# Mutating an antibody against a ferritin-like protein

An arginine projects from a helix of this target, a ferritin/DPS domain protein from Planctomycetia, just ahead of an acidic loop. That helix, the loop and the next helix formed the site for an antibody Fv.

Target: MSNPRTVYEILQLLEKYHGQRRATYSRLAGDATDAMAQILLEHLVVLEDHSLKVVQGEMQQLDPKHATYLTSGPVLSQEVTHAGDCHCAGDPTFQESLACALESDHLLDQLLHRLEGCSAAPSVLGLAKRLRDLEETKGRQIANFTRMD

Starting antibody: VH: DVQLQESGPSLVKPSQTLSLTCSVTGDSITSGSWSWIRKFPGNRLEYMGYVDVGGDTRYNPSLKSRISITRDTSKNQYYLDLNSVTTEDTATYYCANKNGRYWGQGTLVTVSA VL: DIVLTQSPATLSVTPGNSVSLSCRASQSVYDLLHWYQQKSHESPRLLIKYATTLMSGIPSRFSGSGSGTDFTLSINSVETEDFGMYFCQQTFDLPYTFGGGTKLEIK

Predicted structure:
Amino acid sequence: MSNPRTVYEILQLLEKYHGQRRATYSRLAGDATDAMAQILLEHLVVLEDHSLKVVQGEMQQLDPKHATYLTSGPVLSQEVTHAGDCHCAGDPTFQESLACALESDHLLDQLLHRLEGCSAAPSVLGLAKRLRDLEETKGRQIANFTRMD
Amino acid sequence: DVQLQESGPSLVKPSQTLSLTCSVTGDSITSGSWSWIRKFPGNRLEYMGYVDVGGDTRYNPSLKSRISITRDTSKNQYYLDLNSVTTEDTATYYCANKNGRYWGQGTLVTVSA
Amino acid sequence: DIVLTQSPATLSVTPGNSVSLSCRASQSVYDLLHWYQQKSHESPRLLIKYATTLMSGIPSRFSGSGSGTDFTLSINSVETEDFGMYFCQQTFDLPYTFGGGTKLEIK
């Protein structure tokens, strides 16, 4: 799937992203030797799980056969398309784990900003706002966690 | 080498609390995450929950109202409390680290009147 | 809960032959699927983590494959010490469920 053409296809991409990131953080937490990295990675699992469930809930409200089409699809680089793929070190430190998570989330943020430009339909704009708010809340939770360690 | 050993009663009466201890040697319990798993008659395994490195717990939702997993870092032990047991809680109980590398020997707990 | 369906329930095999054990998940668990062996009167022993990663100390005749919903444990040239129960487990979502097991027995 190169560029998504429907709202449902955007949600499929987000589901794949959050599912893959959750699985990656779970694996890294299980193998990490740095205790602070383990704590951060377990927290990231919780955050990605929440995001995954929100996206799945949005998908359940849509009929994939009658999906809302975008006026223009977001242009996605290969980096954004593969943002969920693992680029983290195999036994990361706390800082490596944080950098990996923030780099991937930055790529996702680019997608969400572009979604607002793809349709004037109130339902699409409302969805884009809900998804952006979700990711902003996640970012604040990561920031708050790192200040408390 | 990390070693885990379960201890506790082998017989518990219905409606009571099943309490088990896992003693960990060879590693500090604050350096890992630690689980309880049980095996019912008939070879059915059930994951009960774990306590993570930071001391937070995650439970099987079907047990959430009855289960408590705690740890005592000074004794290097962690614990299972399962409230209001019935005969359906009869099983072999295992402690294990979360990633499944190290397991205790298992302890059979029978719930009967 | 994510259901893991293992097949066959029982496999009878002559030592020296190769076997494959199946584990199917009711939804994608990505690569967060693990294989355990449990012999009579022993605790479970982790063989394969994350679908394909062989644990240290496990013989190379064991291998794992698959991702998503369909997973396979393969044993090349079964030895007499391999008989026992085999379980798959997912760790994608709580509760971390196990399959019903495959009993590998001598024929």
């Amino acid at each position: 799937m190169s560029n998504p053409r429907t709202v449902y296809e955007i949600l499929q991409l987000l589901e794949k992203y959050h599912g893959q990131r959750r699985a990656t953080y779970s694996r890294l937490a299980g193998d990490a030797t740095d205790a602070m990295a383990q704590i951060l990675l377990e927290h990231l699992v919780v955050l990605e799980d929440h995001s995954l469930k929100v996206v799945q809930g949005e998908m359940q409200q849509l009929d994939p056969k009658h999906a809302t089409y975008l006026t223009s699809g977001p242009v996605l680089s290969q980096e954004v398309t593969h943002a969920g793929d693992c680029h983290c070190a195999g036994d990361p430190t706390f800082q490596e784990s944080l950098a990996c998570a923030l780099e991937s989330d930055h790529l996702l943020d680019q997608l969400l900003h572009r979604l607002e430009g793809c349709s004037a339909a109130p339902s699409v704009l409302g969805l884009a706002k809900r998804l952006r708010d979700l990711e902003e809340t996640k970012g604040r939770q990561i920031a708050n966690f790192t200040r408390m360690d | 080498d990390v070693q885990l050993q379960e201890s506790g009663p082998s017989l518990v009466k219905p409606s009571q609390t099943l309490s088990l201890t896992c003693s960990v040697t060879g590693d500090s319990i604050t350096s890992g995450s630690w689980s309880w798993i049980r095996k019912f008659p008939g070879n059915r395994l059930e994951y009960m929950g774990y306590v993570d490195v930071g001391g937070d717990t995650r439970y099987n939702p079907s047990l959430k109202s009855r289960i408590s997993i705690t740890r005592d870092t000074s004794k290097n032990q962690y614990y299972l409390d399962l409230n209001s047991v019935t005969t359906e809680d009869t099983a072999t109980y295992y402690c294990a680290n979360k990633n499944g590398r190290y397991w205790g020997q298992g302890t059979l707990v029978t719930v009967s009147a | 809960d994510i259901v893991l369906t293992q097949s066959p329930a029982t496999l009878s095999v002559t030592p020296g032959n190769s076997v494959s054990l199946s584990c199917r998940a009711s939804q994608s668990v990505y690569d967060l699927l693990h294989w355990y062996q449990q012999k009579s009167h022993e605790s479970p022993r982790l063989l394969i983590k994350y679908a394909t990663t062989l644990m240290s100390g496990i013989p190379s005749r064991f291998s794992g494959s698959g991702s998503g919903t369909d997973f396979t444990l393969s044993i090349n040239s079964v030895e007499t010490e391999d008989f026992g129960m085999y379980f798959c487990q997912q760790t994608f979502d709580l509760p971390y469920t196990f399959g019903g097991g495959t009993k590998l027995e001598i024929k």

Residues are numbered sequentially along each chain, not by an antibody scheme. All structures and outcomes here are a model's predictions, plausible but untested. Each round mutated the template, meaning the best design so far.

## Round 1: heavy-chain R58K, light-chain D31L

After these mutations, the interface was predicted to be much less stable. Light-chain Asp31 had formed a salt bridge with target Arg27, which leucine cannot do, while heavy-chain Arg58 had only grazed target Glu42 and Val46. The variant could not be placed reliably, leaving the lost bridge only a suspect.

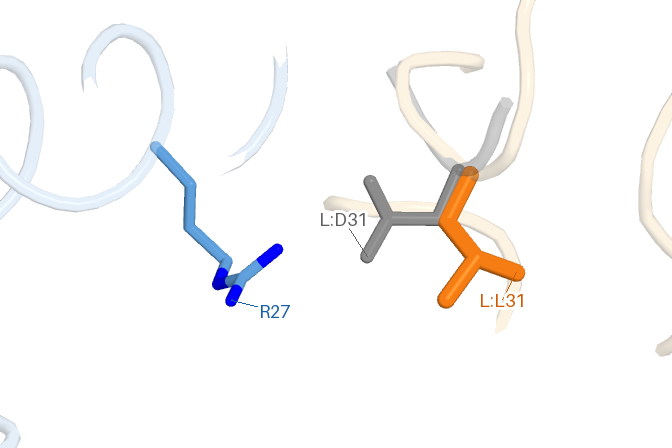
Light-chain D31L overlaid on the earlier pose near target Arg27, with the old side chain gray, the new one orange and target residues blue. In every panel, a dashed line is a polar contact in that particular model; only those that persist from model to model count as bonds in the text.

## Round 2: light-chain D31N and K49G

This pair sharply weakened predicted affinity. Each mutation removed a salt bridge: light-chain Asp31 to target Arg27, and light-chain framework Lys49 to target Asp31. Asparagine keeps aspartate's shape without its charge, and glycine has no side chain to offer.

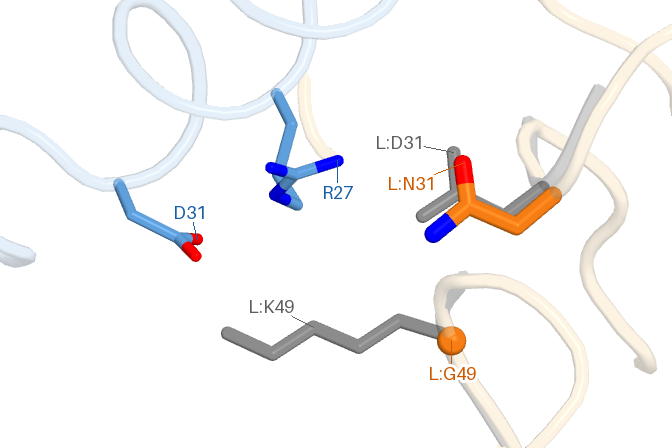
Light-chain D31N and K49G on the earlier pose, with target Arg27 and Asp31.

## Round 3: heavy-chain S33L and Y50I, light-chain L32F and Y50R

With these mutations, the modelled grip was far worse. Light-chain Leu32 had nestled against target Ala23, Ser26 and Arg27, and light-chain Tyr50 had lain against target Arg27 and Asp31, hydrogen bonding to the Arg27 backbone. Phenylalanine may have crowded the helix, and the new arginine may have repelled Arg27. Both heavy-chain positions had made little or no contact.

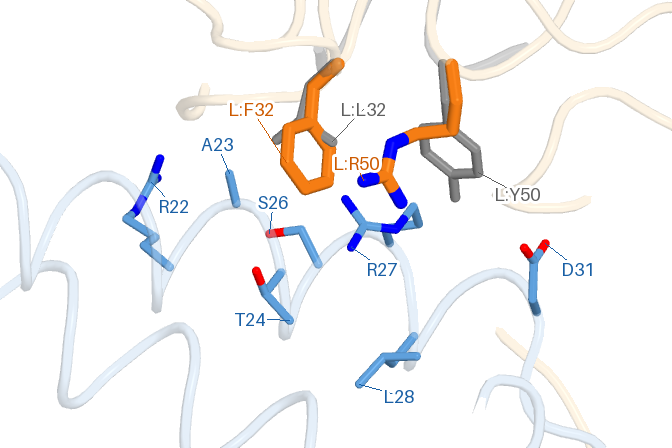
Light-chain L32F and Y50R on the earlier pose, around target Ala23, Arg27 and Asp31.

## Round 4: heavy-chain K98N, light-chain D93W

The computed interface became much less stable. Heavy-chain Lys98 had paired with target Glu42, and light-chain Asp93 with target Arg22 and Lys53. Neutral replacements gave up those salt bridges, which presumably outweighed any relief from the repulsion between Asp93 and target Asp49.

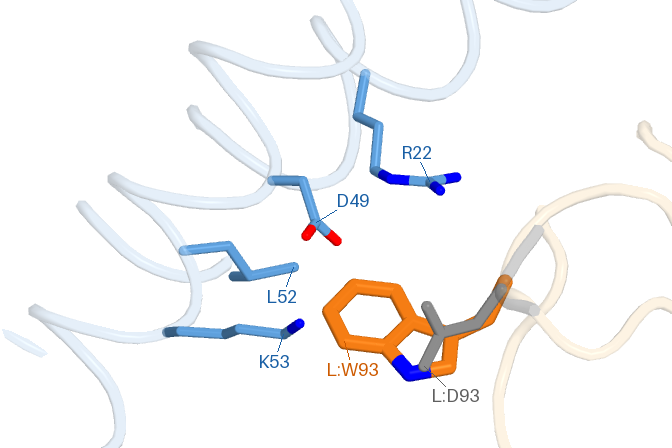
Light-chain D93W with target Arg22, Asp49, Leu52 and Lys53.

## Round 5: heavy-chain G32S, light-chain Y50G, F92Y and D93R

Predicted affinity fell steeply. On the light chain, Y50G stripped away the ring beside target Arg27, D93R put a positive charge next to target Arg22, and F92Y added a hydroxyl to a ring resting on Arg22. Heavy-chain Gly32 had only brushed target Gln38. Charge reversal was a plausible cause, but was not isolated.

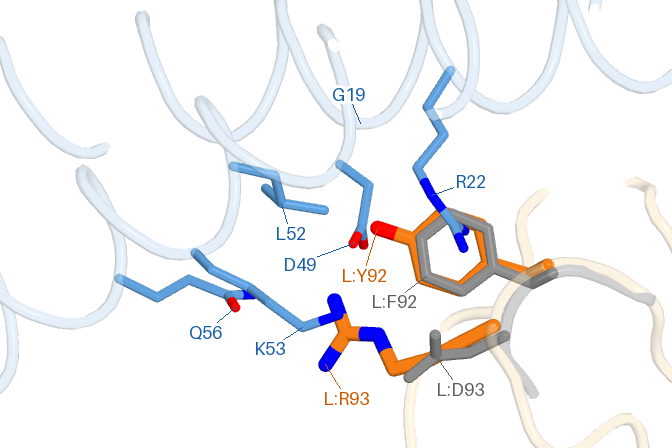
Light-chain F92Y and D93R on the earlier pose, near target Arg22, Asp49 and Lys53.

## Round 6: light-chain L32Y

With L32Y, the antibody was expected to hold the target far less well. As in all the preceding rounds, no dependable bound structure emerged, but here one mutation sufficed. Light-chain Leu32, in CDR-L1, had sat against target Ala23, Ser26 and Arg27, and that spot probably lacked room for a long, rigid ring.

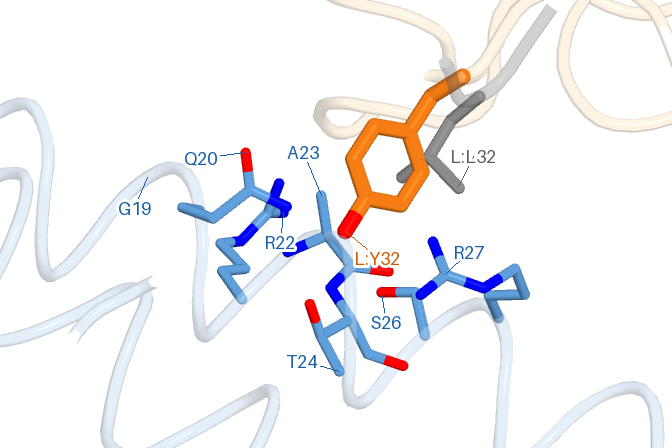
Light-chain L32Y on the earlier pose, facing target Ala23, Ser26 and Arg27.

## Round 7: heavy-chain K98H, light-chain L32W

The resulting interface was predicted to be far less stable. Tryptophan brought still more bulk to light-chain position 32, consistent with crowding. Histidine, shorter than lysine and mostly neutral, was also a poor candidate to maintain the bridge to target Glu42.

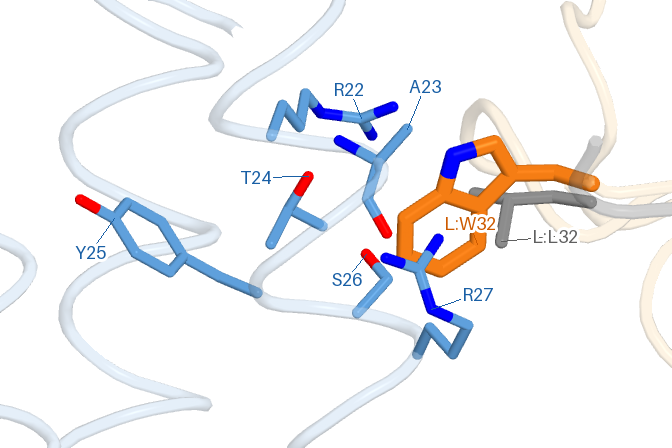
Light-chain L32W on the earlier pose, beside target Ala23, Ser26 and Arg27.

## Round 8: heavy-chain G32K, light-chain Y30K, L32Y and F92Y

These mutations greatly reduced computed affinity. Light-chain Tyr30 had covered target Gly19, Gln20 and Ala23, a low patch suited to a flat ring rather than lysine. Since L32Y had been damaging alone, however, little could be learned about its companions.

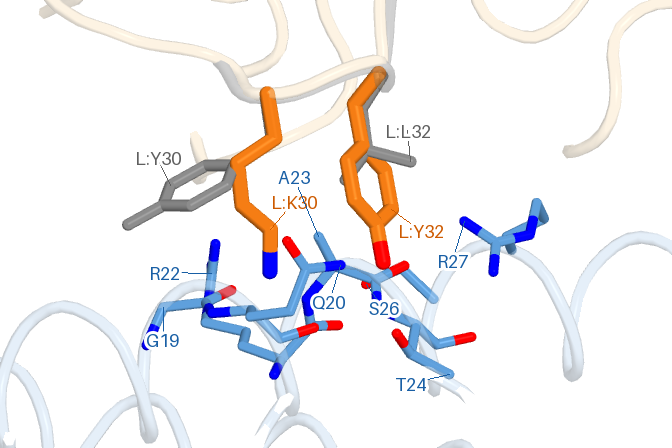
Light-chain Y30K and L32Y on the earlier pose, along target Gly19, Gln20, Ala23 and Arg27.

## Round 9: heavy-chain D52N and K98R

With this pair, the predicted grip improved, and the variant became the template. Heavy-chain Arg98, in CDR-H3, kept the salt bridge to target Glu42 and also reached target Gly30. Heavy-chain Asn52 lightly touched target Gln38, where aspartate had made no lasting contact. Arginine's reach and the removal of an acid near Glu42 may both have helped.

Elsewhere, light-chain Tyr50 gained a hydrogen bond to target Asp31, while light-chain Lys49 lost its bridge to it. Heavy-chain Val53 left target Ile39, and light-chain Asp93 no longer sat close to target Asp49.

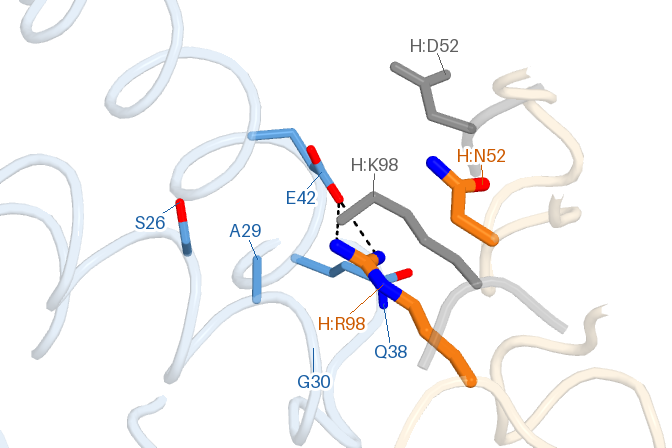
Heavy-chain K98R and D52N with target Gly30, Gln38 and Glu42.

## Round 10: light-chain D31Y and F92H

The modelled interface was much less stable than the new template's. Light-chain Asp31 by now only skimmed target Arg27, so a lost salt bridge was not an adequate explanation. Tyrosine may have been too bulky there, or the smaller, more polar histidine may have covered target Arg22 less well than light-chain Phe92.

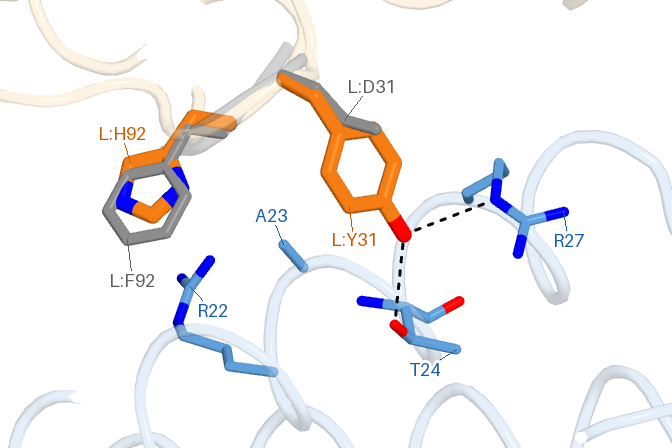
Light-chain F92H and D31Y near target Arg22, Ala23 and Arg27.

## Round 11: heavy-chain G32N, V53L and D56N, light-chain L32D

Predicted affinity dropped heavily, and the binding mode became uncertain. Light-chain L32D put a charge where leucine had leaned on target Ala23 and Arg27, a potentially costly swap. Heavy-chain V53L enlarged a side chain touching target Ala35 and Gln38, while heavy-chain Gly32 and Asp56 had made no persistent contact.

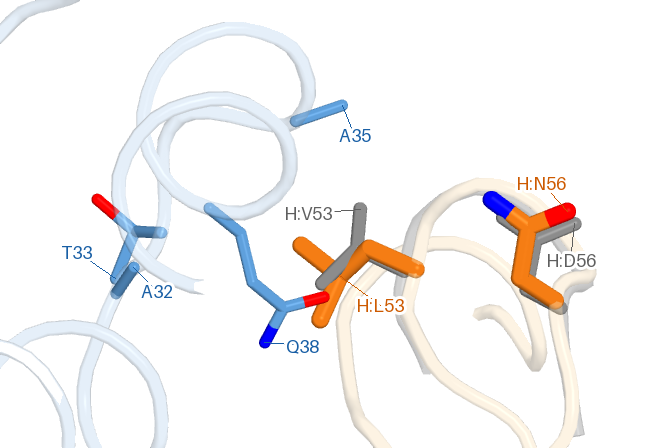
Heavy-chain V53L and D56N with target Ala32, Thr33, Ala35 and Gln38.

## Round 12: heavy-chain R98E, light-chain F92Y

This antibody was computed to grip far more weakly. Glutamate at heavy-chain position 98 would face target Glu42, probably turning attraction into repulsion. F92Y altered the ring against target Arg22, but had again arrived alongside a more drastic mutation, so its own effect stayed unknown.

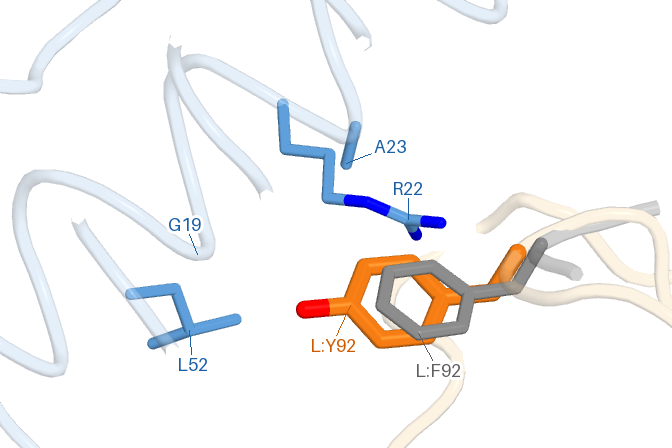
Light-chain F92Y near target Gly19, Arg22, Ala23 and Leu52.

## Round 13: heavy-chain N52D, R58K, G100P and R101Y

The predicted interface was less stable after these mutations. Heavy-chain position 52 still brushed target Gln38, the other mutated positions stayed clear of the target, and heavy-chain Asn99 even gained a hydrogen bond to the target Gly30 backbone. The contacts did not explain the loss, though restoring an acid near Glu42 or stiffening CDR-H3 with proline might.

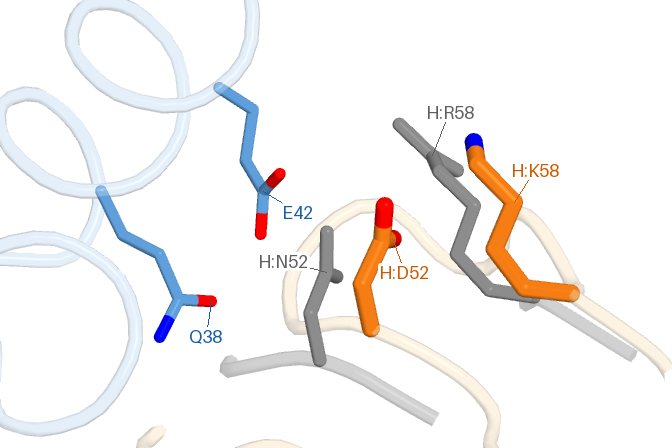
Heavy-chain N52D and R58K with target Gln38 and Glu42.

## Round 14: heavy-chain R58K

Alone, R58K improved predicted affinity and was carried into the template. Neither arginine nor lysine at this CDR-H2 position held a steady target contact, so the gain had no visible cause. It suggested that the accompanying mutations were responsible for the losses in rounds 1 and 13.

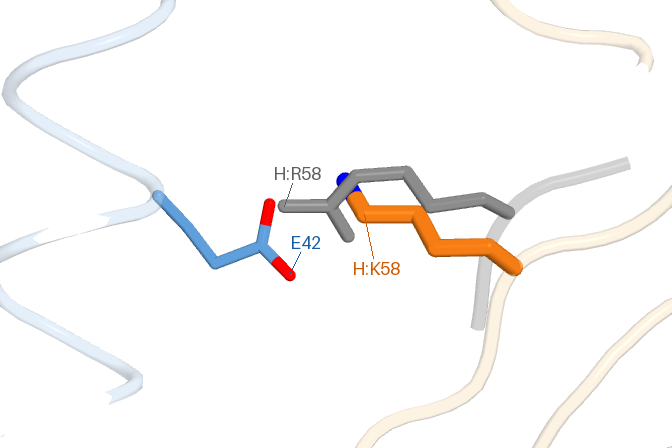
Heavy-chain R58K with target Glu42.

## Round 15: heavy-chain S31T and R98I, light-chain Y30T and F92I

With this set, the expected grip was much poorer, and the model could not settle on a pose. Heavy-chain R98I removed the charge pairing with target Glu42, while the light-chain mutations took away the rings over target Gly19 and Arg22. Heavy-chain Ser31 had only grazed target Ala32 and Thr33, making it a less likely cause.

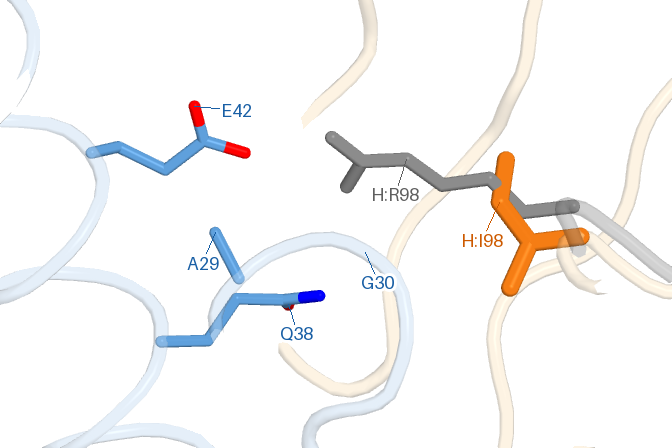
Heavy-chain R98I on the earlier pose, near target Gly30, Gln38 and Glu42.

## Round 16: heavy-chain V53L, D56N, N99R and R101E

The interface was predicted to be more stable, and these mutations were kept. Heavy-chain Leu53 retained valine's contacts with target Thr33, Ala35 and Gln38 and extended to Ala32 and Asp34. Heavy-chain Asn99 had hydrogen bonded to target Asp31; arginine lay against that residue, forming a salt bridge and a hydrogen bond to its backbone. Light-chain Tyr50 also settled against target Asp31.

Heavy-chain positions 56 and 101 stayed out of contact. Wider loop coverage and the new charge pair were plausible contributors, though neither was tested alone. Since V53L and D56N were tolerated here, round 11's loss more likely came from light-chain L32D or heavy-chain G32N.

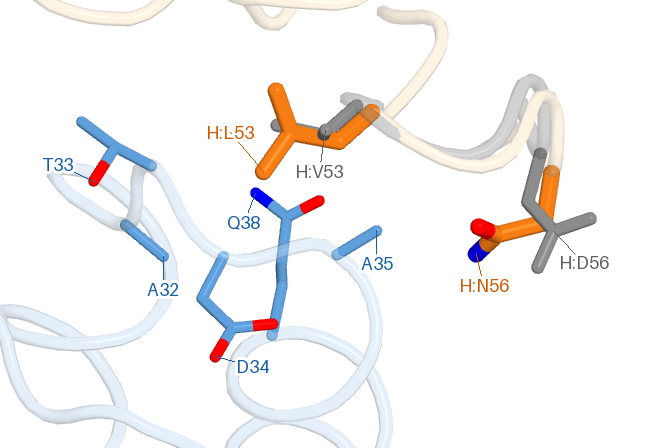
Heavy-chain V53L and D56N with target Ala32, Thr33, Asp34, Ala35 and Gln38.

## The final design

Round 16 gave the best design, with a confidently modelled interface and far better predicted binding than the start. It carried heavy-chain D52N, V53L, D56N, R58K, K98R, N99R and R101E, with the light chain unchanged.

Final antibody: VH: DVQLQESGPSLVKPSQTLSLTCSVTGDSITSGSWSWIRKFPGNRLEYMGYVNLGGNTKYNPSLKSRISITRDTSKNQYYLDLNSVTTEDTATYYCANRRGEYWGQGTLVTVSA VL: DIVLTQSPATLSVTPGNSVSLSCRASQSVYDLLHWYQQKSHESPRLLIKYATTLMSGIPSRFSGSGSGTDFTLSINSVETEDFGMYFCQQTFDLPYTFGGGTKLEIK

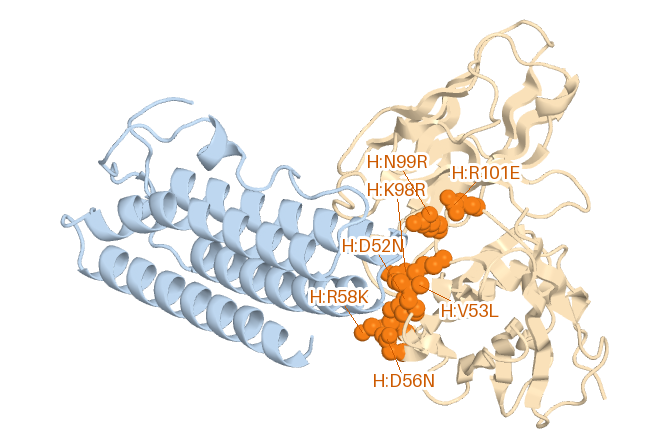
The final complex, with the target pale blue, the antibody pale orange and mutated side chains as orange spheres.

## What this target wants

The predictions favor positive charge facing the target's acids: heavy-chain Arg98 for Glu42, and heavy-chain Arg99 with light-chain Lys49 for Asp31. They also favor heavy-chain leucine at 53 along the target loop, and neutral heavy-chain Asn52, which ended up hydrogen bonding to target Gln38 and Glu42. Heavy-chain Lys58 helped without an evident contact.

Along the target's arginine-bearing helix, they favor the original light chain: rings at 30, 50 and 92, a compact hydrophobic leucine at 32, and an acid at 93 for target Arg22. The clearest thing to avoid is a bulky ring at light-chain 32. Variants lacking the positive charge at heavy-chain 98, or the aspartate at light-chain 31 or 93, also fared badly in the model, though always with other mutations present.